# A nanobody at the strand and helix of a STAS/SEC14 protein

The surface this nanobody covers has two parts: a strand near the start of the target's chain, and a neighbouring helix that mixes acidic and hydrophobic side chains. The target is a STAS/SEC14 domain-containing protein from Flavobacteriaceae.

Target sequence: MKKTLKLPVGTFYIYNDYLIVEANEGETVTVESNDILVDIADTYYSGKEFVYITNRINSYSVDPAVYSKTSLITNLVGFAVVATNYISLSNAEIEKLFLSKPFESFTELEKAISWAKSIIKQNNTNIKTSDF

Starting nanobody: QVQLVESVGGLVQPGDSLRLSCAASGPTFRKLIIAWFRQVPGKEREFVSHILFKTVKKYADSVEGRFTISRDSAKRTVYLQMNTLAPEDTAAYYCAAQRDHGDFNSDEEAFDSWGQGTLVTVSS

In silico complex, binder last:
Amino acid sequence: MKKTLKLPVGTFYIYNDYLIVEANEGETVTVESNDILVDIADTYYSGKEFVYITNRINSYSVDPAVYSKTSLITNLVGFAVVATNYISLSNAEIEKLFLSKPFESFTELEKAISWAKSIIKQNNTNIKTSDF
Amino acid sequence: QVQLVESVGGLVQPGDSLRLSCAASGPTFRKLIIAWFRQVPGKEREFVSHILFKTVKKYADSVEGRFTISRDSAKRTVYLQMNTLAPEDTAAYYCAAQRDHGDFNSDEEAFDSWGQGTLVTVSS
């Protein structure tokens, strides 16, 4: 079932195949934020793949250096940014350069969710194909 | 149905260090919020620190910088490292657990499982 965690850094909506995170106003996403993501990946997504969706409804900062650590999370298979303002979308294009996982920006949450589901479905198909 | 068992406390001198442990039994250890509270006789129980997962931590202002909370999932144990102890830290220390809570808060009422407590005395 779905679970919601309200933490000081933001709210985490945990679904079966994707995680939606909404950071709180004025926060800075750093290495500490990645440690929380690692904890969630190990606790709720052990043995399965998931996509991370950041829904940027508040103003906050991201240190792009965090993405070298995020790239090491083996069961994270996609990263989506949802934002409607120009600054956040421009920042996401820079952040994309630092992550070695599939990374896409969206202006609507529903489209990010659809993309997450397609990434999970594609990975399952690729795994089956490679067995041949 | 979580059961919590604290380590034995102790009598120490001002400036000393002491480490308390809280062993948790029962399902879902990884998802528990585990906290330390303390109580001086005649006063309300007060929050000291809590932890979710390995890295999501909070400390009371009176102990931040001196106390460290940590967690060992293999041993199903949470630790409270107490450094630079002062007479004001003398209290009964309790560990507590909060199941499946959607909010990472320090309110005593949010915790539904409690240990029996262990006494820490810092001589004056």

Residues are numbered sequentially along each chain, without an antibody numbering scheme. The target's strand presents Lys3 through Leu7, followed by Pro8 in a loop, and faces the nanobody's CDR3 loop. The helix presents residues from Asp35 to Tyr44 and faces CDR1 and CDR2.

All structures and binding effects here are computed predictions, not laboratory measurements. In each round, a script mutates the best design so far, called the reference, and only a variant predicted to improve on it takes its place.

## CDR3 at the start of the strand

Round 1 makes D100S. The binder's Asp100 forms a salt bridge with the target's Lys3. The variant's predicted binding is about on par with that of the reference, so Asp100 stays.

Ser100 makes a backbone hydrogen bond to Lys3 instead, and further along, the binder's Phe104 loses its contact with target Pro8. The salt bridge may be worth little, as is common for charge pairs exposed to water, or the new bond may offset the losses.

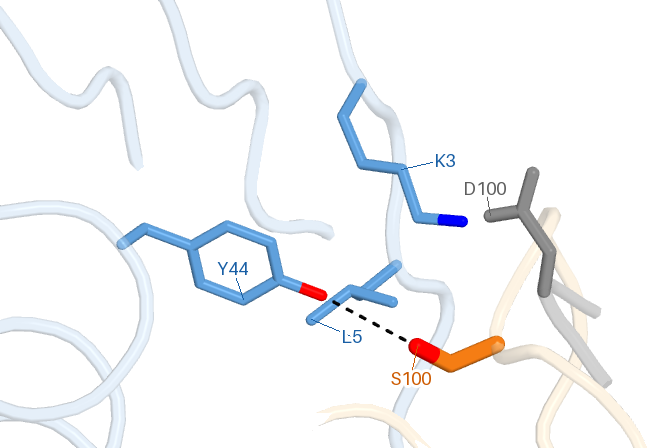
D100S beside target Lys3, Leu5 and Tyr44, with the old side chain in gray, the new one in orange and the target's residues in blue. The close-ups each come from a single predicted structure, whose polar contacts are dashed; some don't hold up in repeat predictions, and the text doesn't count them.

## CDR1 and CDR2 along the helix

Round 2 makes R30K+T55S. The binder's Arg30 only grazes target Thr43, while its Thr55 rests against target Asp35. Predicted affinity increases, and both mutations enter the reference.

Lys30 stays peripheral, brushing target Asp42 and Thr43. Ser55 keeps the Asp35 contact and adds backbone and side-chain hydrogen bonding to target Asp39. Serine is threonine without the methyl group, and the smaller residue may let the loop settle closer to the helix. That is the likelier source of the gain, although neither mutation is tested alone.

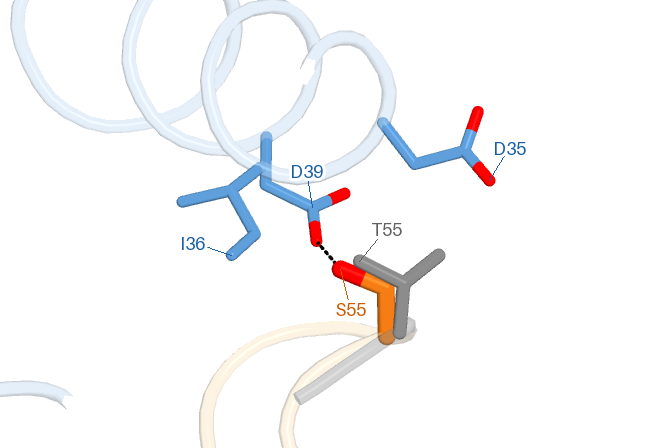
T55S with target Asp35, Ile36 and Asp39.

Round 3 makes F53G. The binder's Phe53 lies between the target's strand and helix, touching Leu5 on one side and Asp39, Ile40, Thr43 and Tyr44 on the other. Set against the reference, the variant's modelled binding is judged far worse, and it is dropped.

The variant cannot be placed reliably on the target, so there are no new contacts to read. Glycine has no side chain, and probably leaves bare the largely hydrophobic patch that the ring covers.

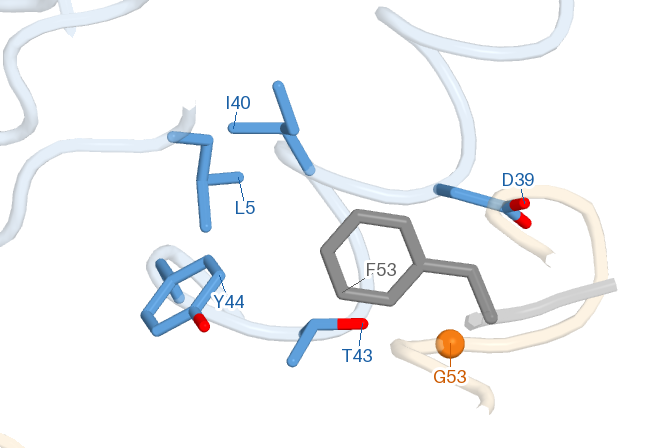
F53G among target Leu5, Asp39, Ile40, Thr43 and Tyr44.

Round 4 makes F53I+V56A, changing that same ring along with the binder's Val56, which sits against target Leu7 and Ile36. Per the model, binding moves sharply downward, and the reference stands.

No dependable bound arrangement emerges. Both replacements are hydrophobic but smaller than the originals, which suggests that size and shape matter here as well as greasiness. The loss cannot be divided between the two.

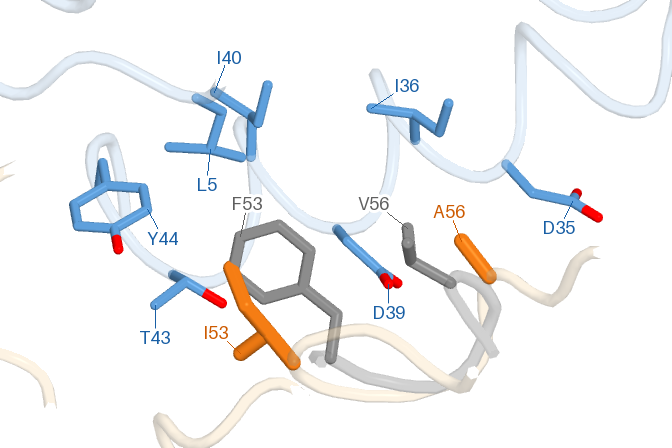
F53I+V56A with target Leu5 and helix residues including Ile36, Ile40 and Tyr44.

## Where strand and helix lie side by side

Round 5 makes K30W+G102R. The binder's Lys30 skims target Asp42 and Thr43, and its Gly102 shares a backbone-to-backbone hydrogen bond with target Lys6. The variant is predicted to bind far more loosely than the reference and is discarded.

Its position on the target is uncertain. Both mutations add bulk, and Arg102 would bring positive charge toward a strand that already carries Lys3 and Lys6. Crowding or repulsion could explain the result, and either mutation could be responsible.

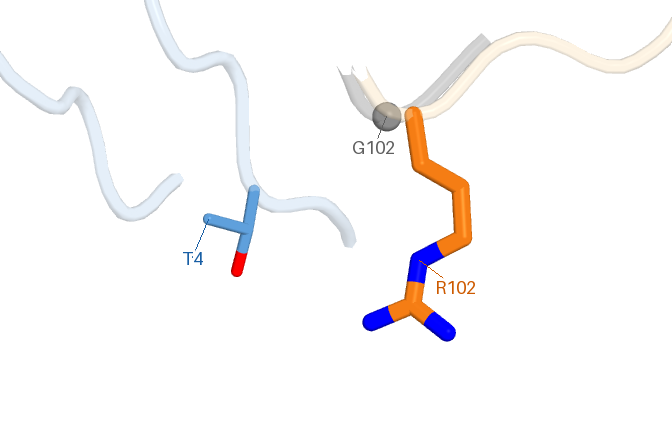
G102R next to target Thr4.

Round 6 makes F53N, replacing the binder's ring between target Leu5 and the helix with a short amide. Computed binding is much weaker than that of the reference, so Phe53 remains.

The prediction does not settle on a trustworthy complex. Asparagine is small and polar, and is presumably a poor partner for target Leu5, Ile40 and Tyr44. As with glycine, the loss traces to this position alone.

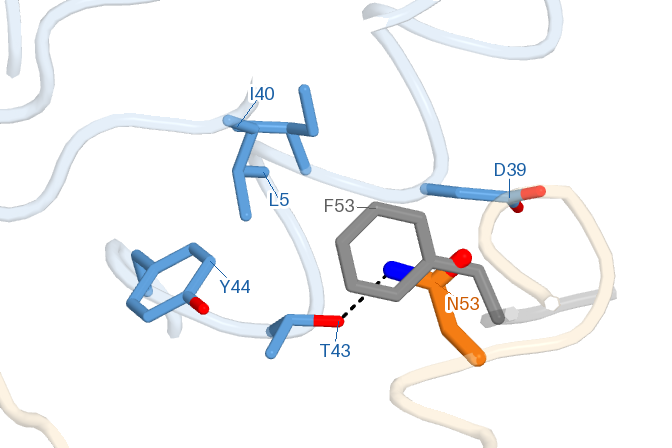
F53N with target Leu5, Asp39, Ile40, Thr43 and Tyr44.

Round 7 makes F53H+F104M. The binder's Phe53 spans strand and helix, while its Phe104 pairs backbones with target Lys6 and leans on target Leu7. Expected affinity decreases greatly, and neither mutation is kept.

The model offers no clear placement. Histidine retains a flat ring, but a smaller and more polar one, so aromatic character alone may not be enough. The flexible methionine at position 104 could also contribute.

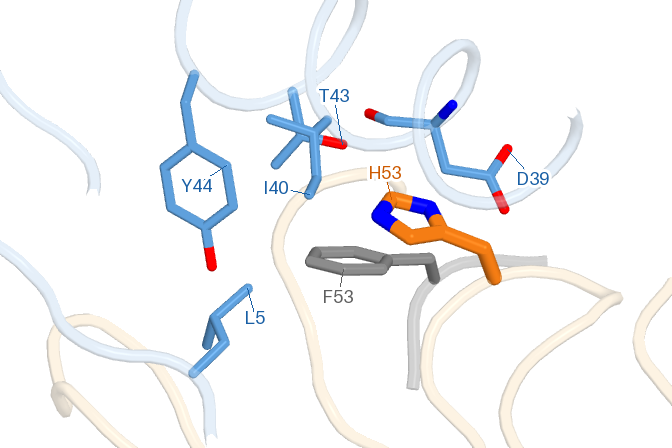
F53H facing target Leu5, Asp39, Ile40, Thr43 and Tyr44.

Round 8 makes G102T, at the binder glycine whose backbone bonds to that of target Lys6. Compared with the reference, predicted binding is judged better, and Thr102 is carried forward.

The same hydrogen bond persists, so the contacts do not explain the gain. One possibility is that threonine, which branches close to the backbone and favors extended conformations, holds the loop ready to pair with the target's strand. Glycine is much more flexible and has more freedom to lose on binding. The arginine of round 5 lacks that branching.

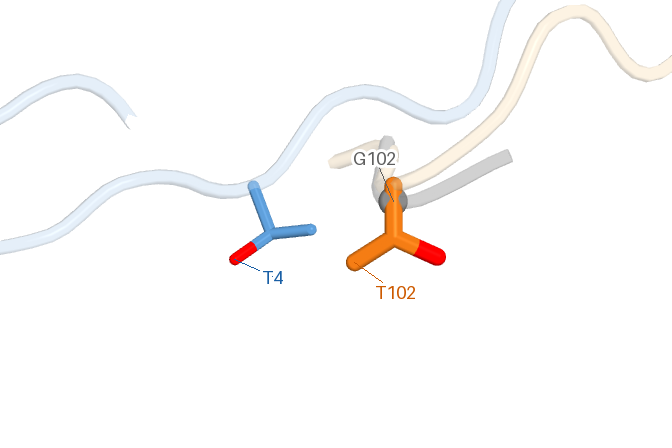
G102T next to target Thr4.

## CDR2 around Asp39 and Leu7 of the target

Round 9 makes K54R+S55N. The binder's Lys54 has a backbone hydrogen bond to target Asp39. Its neighbour Ser55 bonds to Asp39 through both backbone and side chain, and touches target Asp35. Modelled binding moves downward, and the reference is unchanged.

Arg54 keeps the backbone bond and adds a salt bridge with Asp39. Asn55 still touches Asp35 and hydrogen-bonds to Asp39, but loses the backbone bond. A close fit at position 55 may matter more than an added charge pair, though the two effects are not separated.

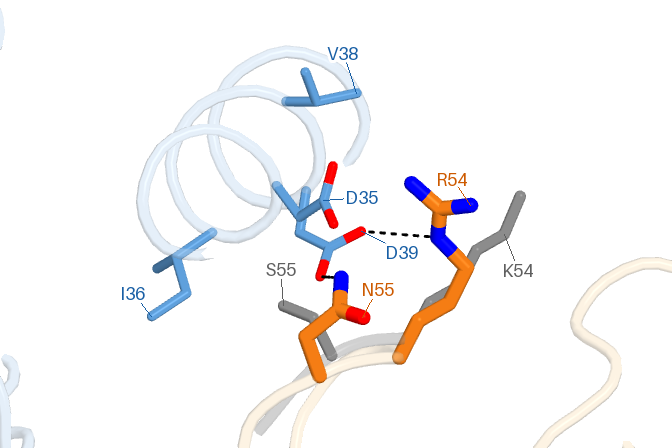
K54R+S55N with target Asp35, Ile36, Val38 and Asp39.

Round 10 makes L52G+F104L. In the current reference, the binder's Leu52 has only glancing contact with target Leu7, as does its Phe104 with target Lys6 and Leu7. The prediction is a far looser binder, which is set aside.

There is no reliable complex to inspect, and such light contacts do not account for so large a loss. These side chains may support the shapes of the nanobody's own loops, and a glycine just before Phe53 could loosen CDR2.

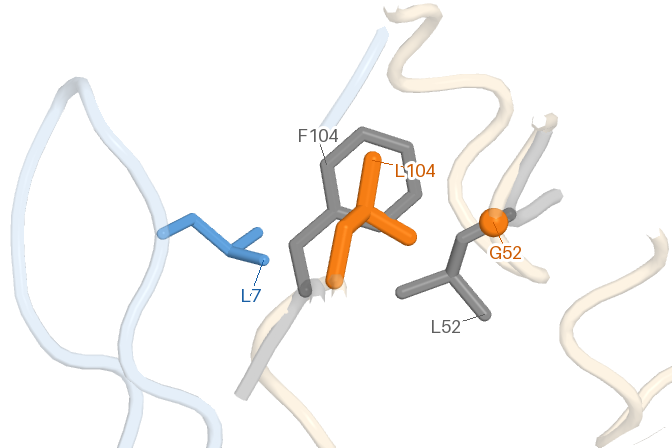
L52G+F104L near target Leu7, with the variant laid onto the earlier design's pose.

Round 11 makes F53V+S55D, changing both the binder's ring over target Leu5 and the helix and its serine bonded to target Asp39. Predicted binding is far weaker than that of the reference, which keeps both residues.

How the variant would sit is unresolved. Valine covers much less surface than phenylalanine, and Asp55 would put a negative charge beside the target's Asp35 and Asp39. Either could plausibly disrupt the interface.

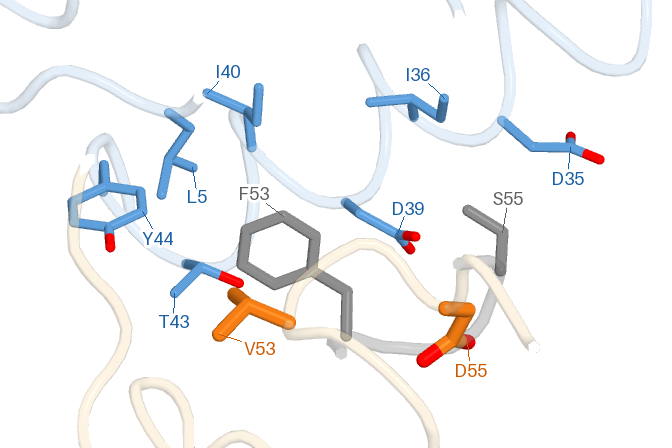
F53V+S55D overlaid on the earlier design's pose, with target residues including Leu5, Asp35, Asp39 and Tyr44.

## The flanks at Lys3 and Asp35 of the target

Round 12 makes T28N+H101V. The binder's Thr28, in CDR1, has no consistent contact with the target, and its His101 makes a backbone hydrogen bond to target Lys3. Computed affinity increases, and the pair joins the reference.

Asn28 likewise finds no steady partner, and Val101 keeps the bond to Lys3. Elsewhere, the binder's Phe104 gains contact with target Pro8, while its Val56 no longer rests on target Leu7. Valine branches like threonine, so it may reinforce an extended CDR3 backbone. The contacts give no clear explanation, however, and a contribution from Asn28 cannot be excluded.

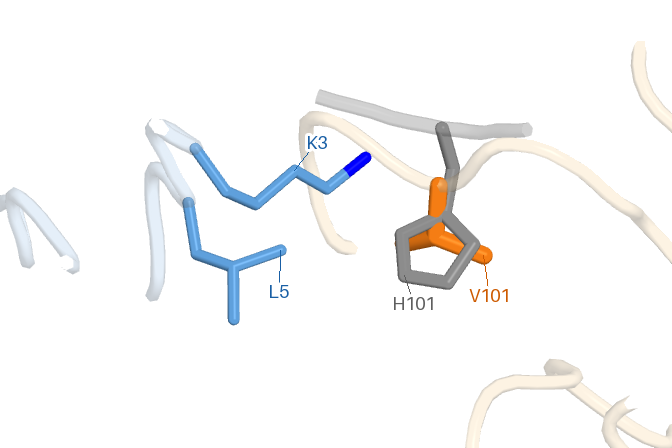
H101V beside target Lys3 and Leu5.

Round 13 makes S55Y, at the binder serine that touches target Asp35 and bonds to target Asp39. The variant's modelled binding is judged worse than the reference's, so Ser55 stays.

Tyr55 lies against Asp35 and hydrogen-bonds to it, but the bonds to Asp39 are gone. The large ring probably carries the hydroxyl too far out to do serine's job. As in round 9, weaker predicted binding accompanies the loss of this position's backbone bond to Asp39.

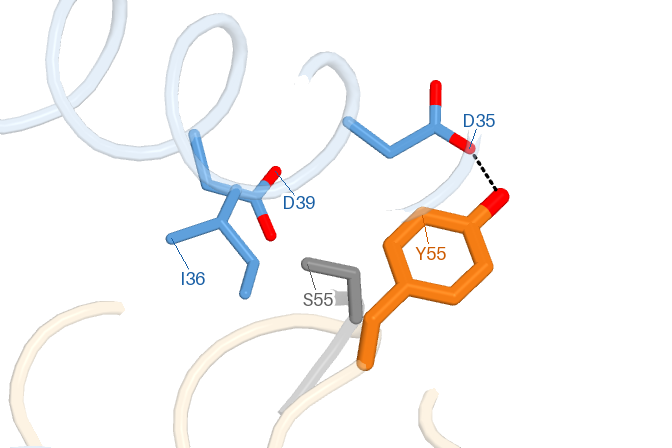
S55Y with target Asp35, Ile36 and Asp39.

Round 14 makes S55D+V56I. The binder's Ser55 engages target Asp35 and Asp39, and its Val56 rests on target Ile36. According to the model, binding moves steeply downward, and the variant is dropped.

No convincing bound structure results. Both variants containing Asp55 fare very badly, which fits repulsion from the acidic helix. Each carries a second mutation, though, and here the larger isoleucine might crowd Ile36.

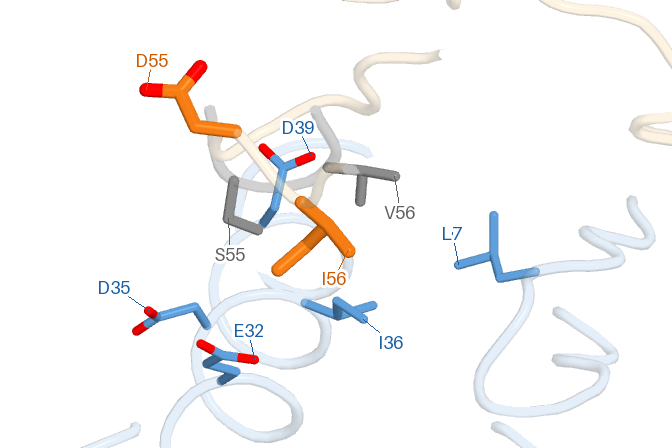
S55D+V56I with target Leu7, Glu32, Asp35, Ile36 and Asp39.

Round 15 makes K54N+V101Q. Both binder residues form backbone hydrogen bonds, Lys54 to target Asp39 and Val101 to target Lys3. The variant is expected to bind much more loosely, and the reference holds.

Its placement is too uncertain to show contacts. Backbone bonds can in principle survive a change of side chain, so the cause may be indirect. Asn54 removes a positive charge near the acidic helix, while Gln101 gives up valine's preference for an extended backbone.

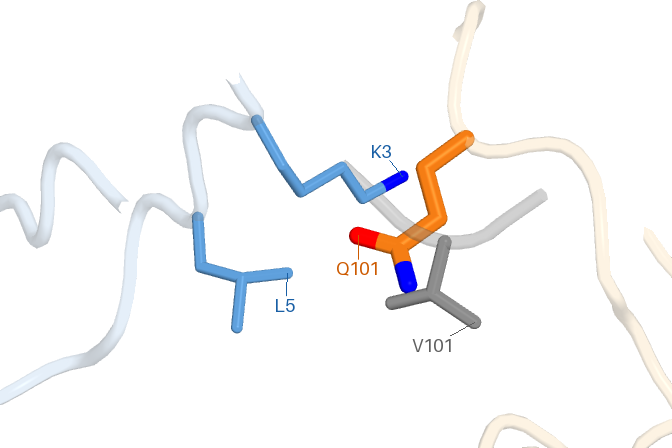
V101Q near target Lys3 and Leu5, with the variant superposed on the earlier design's pose.

## Outer CDR3 and central CDR2

Round 16 makes A110E. The binder's Ala110 lies in CDR3 and has no lasting contact with the target. Predicted affinity is roughly maintained, and the reference keeps alanine.

Glu110 does not engage the target either, so its charge is probably too distant to matter much.

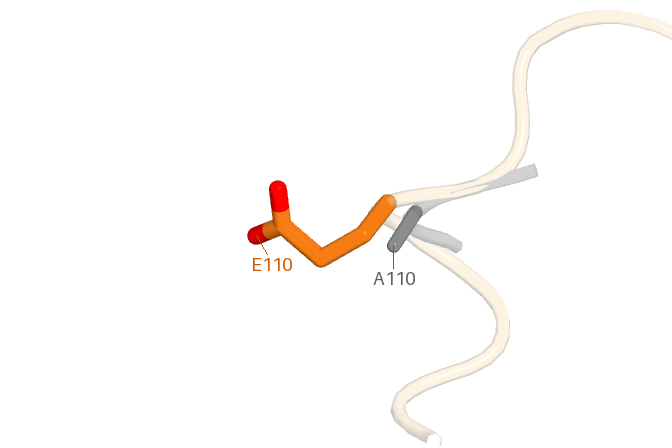
A110E, with no target residue close enough to be drawn.

Round 17 makes F53Q+S55K. The binder's Phe53 covers target Leu5 and the adjoining helix face, and its Ser55 sits at target Asp35 and Asp39. Against the reference, computed binding is judged far worse, and neither mutation is adopted.

The model cannot position this variant with any assurance. Lysine might seem a natural partner for the aspartates, but any attraction fails to rescue the pair. Its length may suit the site poorly, and the earlier single mutations suggest that losing Phe53 could be enough to explain the result.

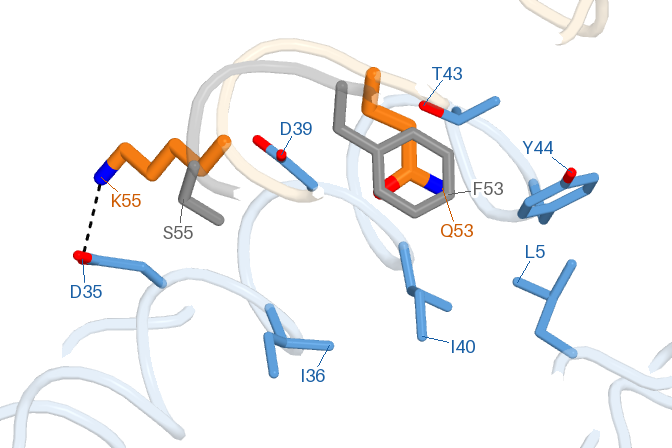
F53Q+S55K with target residues including Leu5, Asp35, Asp39, Ile40 and Tyr44.

## The whole interface

The best design is the reference established in round 12, carrying T28N+R30K+T55S+H101V+G102T. It is predicted to bind far better than the starting nanobody, with moderate confidence in the modelled interface.

Final nanobody: QVQLVESVGGLVQPGDSLRLSCAASGPNFKKLIIAWFRQVPGKEREFVSHILFKSVKKYADSVEGRFTISRDSAKRTVYLQMNTLAPEDTAAYYCAAQRDVTDFNSDEEAFDSWGQGTLVTVSS

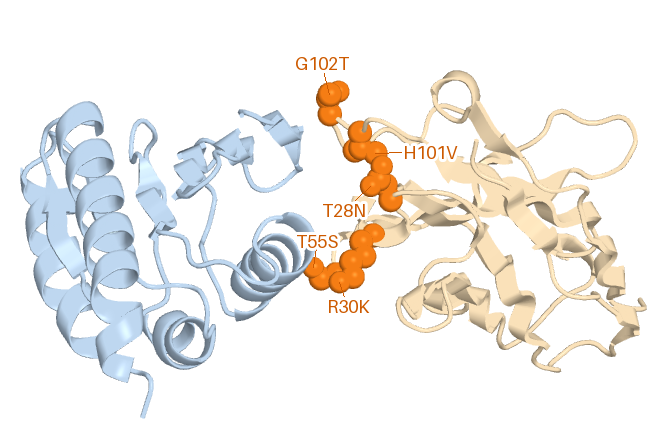
The final complex, with the target in pale blue, the binder in pale orange and the side chains that differ from the start as orange spheres.

The predictions favor a binder that holds both helix and strand, with phenylalanine at position 53 bridging target Leu5 and the helix face around Ile40 and Tyr44. Every variant without that ring fares far worse, although only glycine and asparagine are tested alone. Nearby, they favor a small hydrogen-bonding serine at position 55, which joins the backbone bond from Lys54 in holding target Asp39. The binder's Val56 covers target Ile36, and its Lys31 lies against target Thr43 and Tyr44.

Along the strand, the favored design relies on backbone hydrogen bonds, from the binder's Val101 to target Lys3 and from its Thr102 and Phe104 to target Lys6. Its Asp103 and Phe104 also rest against target Lys6 and Pro8, respectively. Compact, branched side chains appear to suit positions 101 and 102, with the cleanest evidence for Thr102.

The predictions argue against small or polar replacements for the binder's Phe53, against bulk at position 55 and probably against negative charge there. Changes to its Leu52, Lys54, Val56 and Phe104 call for caution, since they appear only in paired mutations that lose ground. Salt bridges alone are a poor guide: on this surface, the predictions favor a well-covered hydrophobic patch and loops that keep their backbone hydrogen bonds to the target.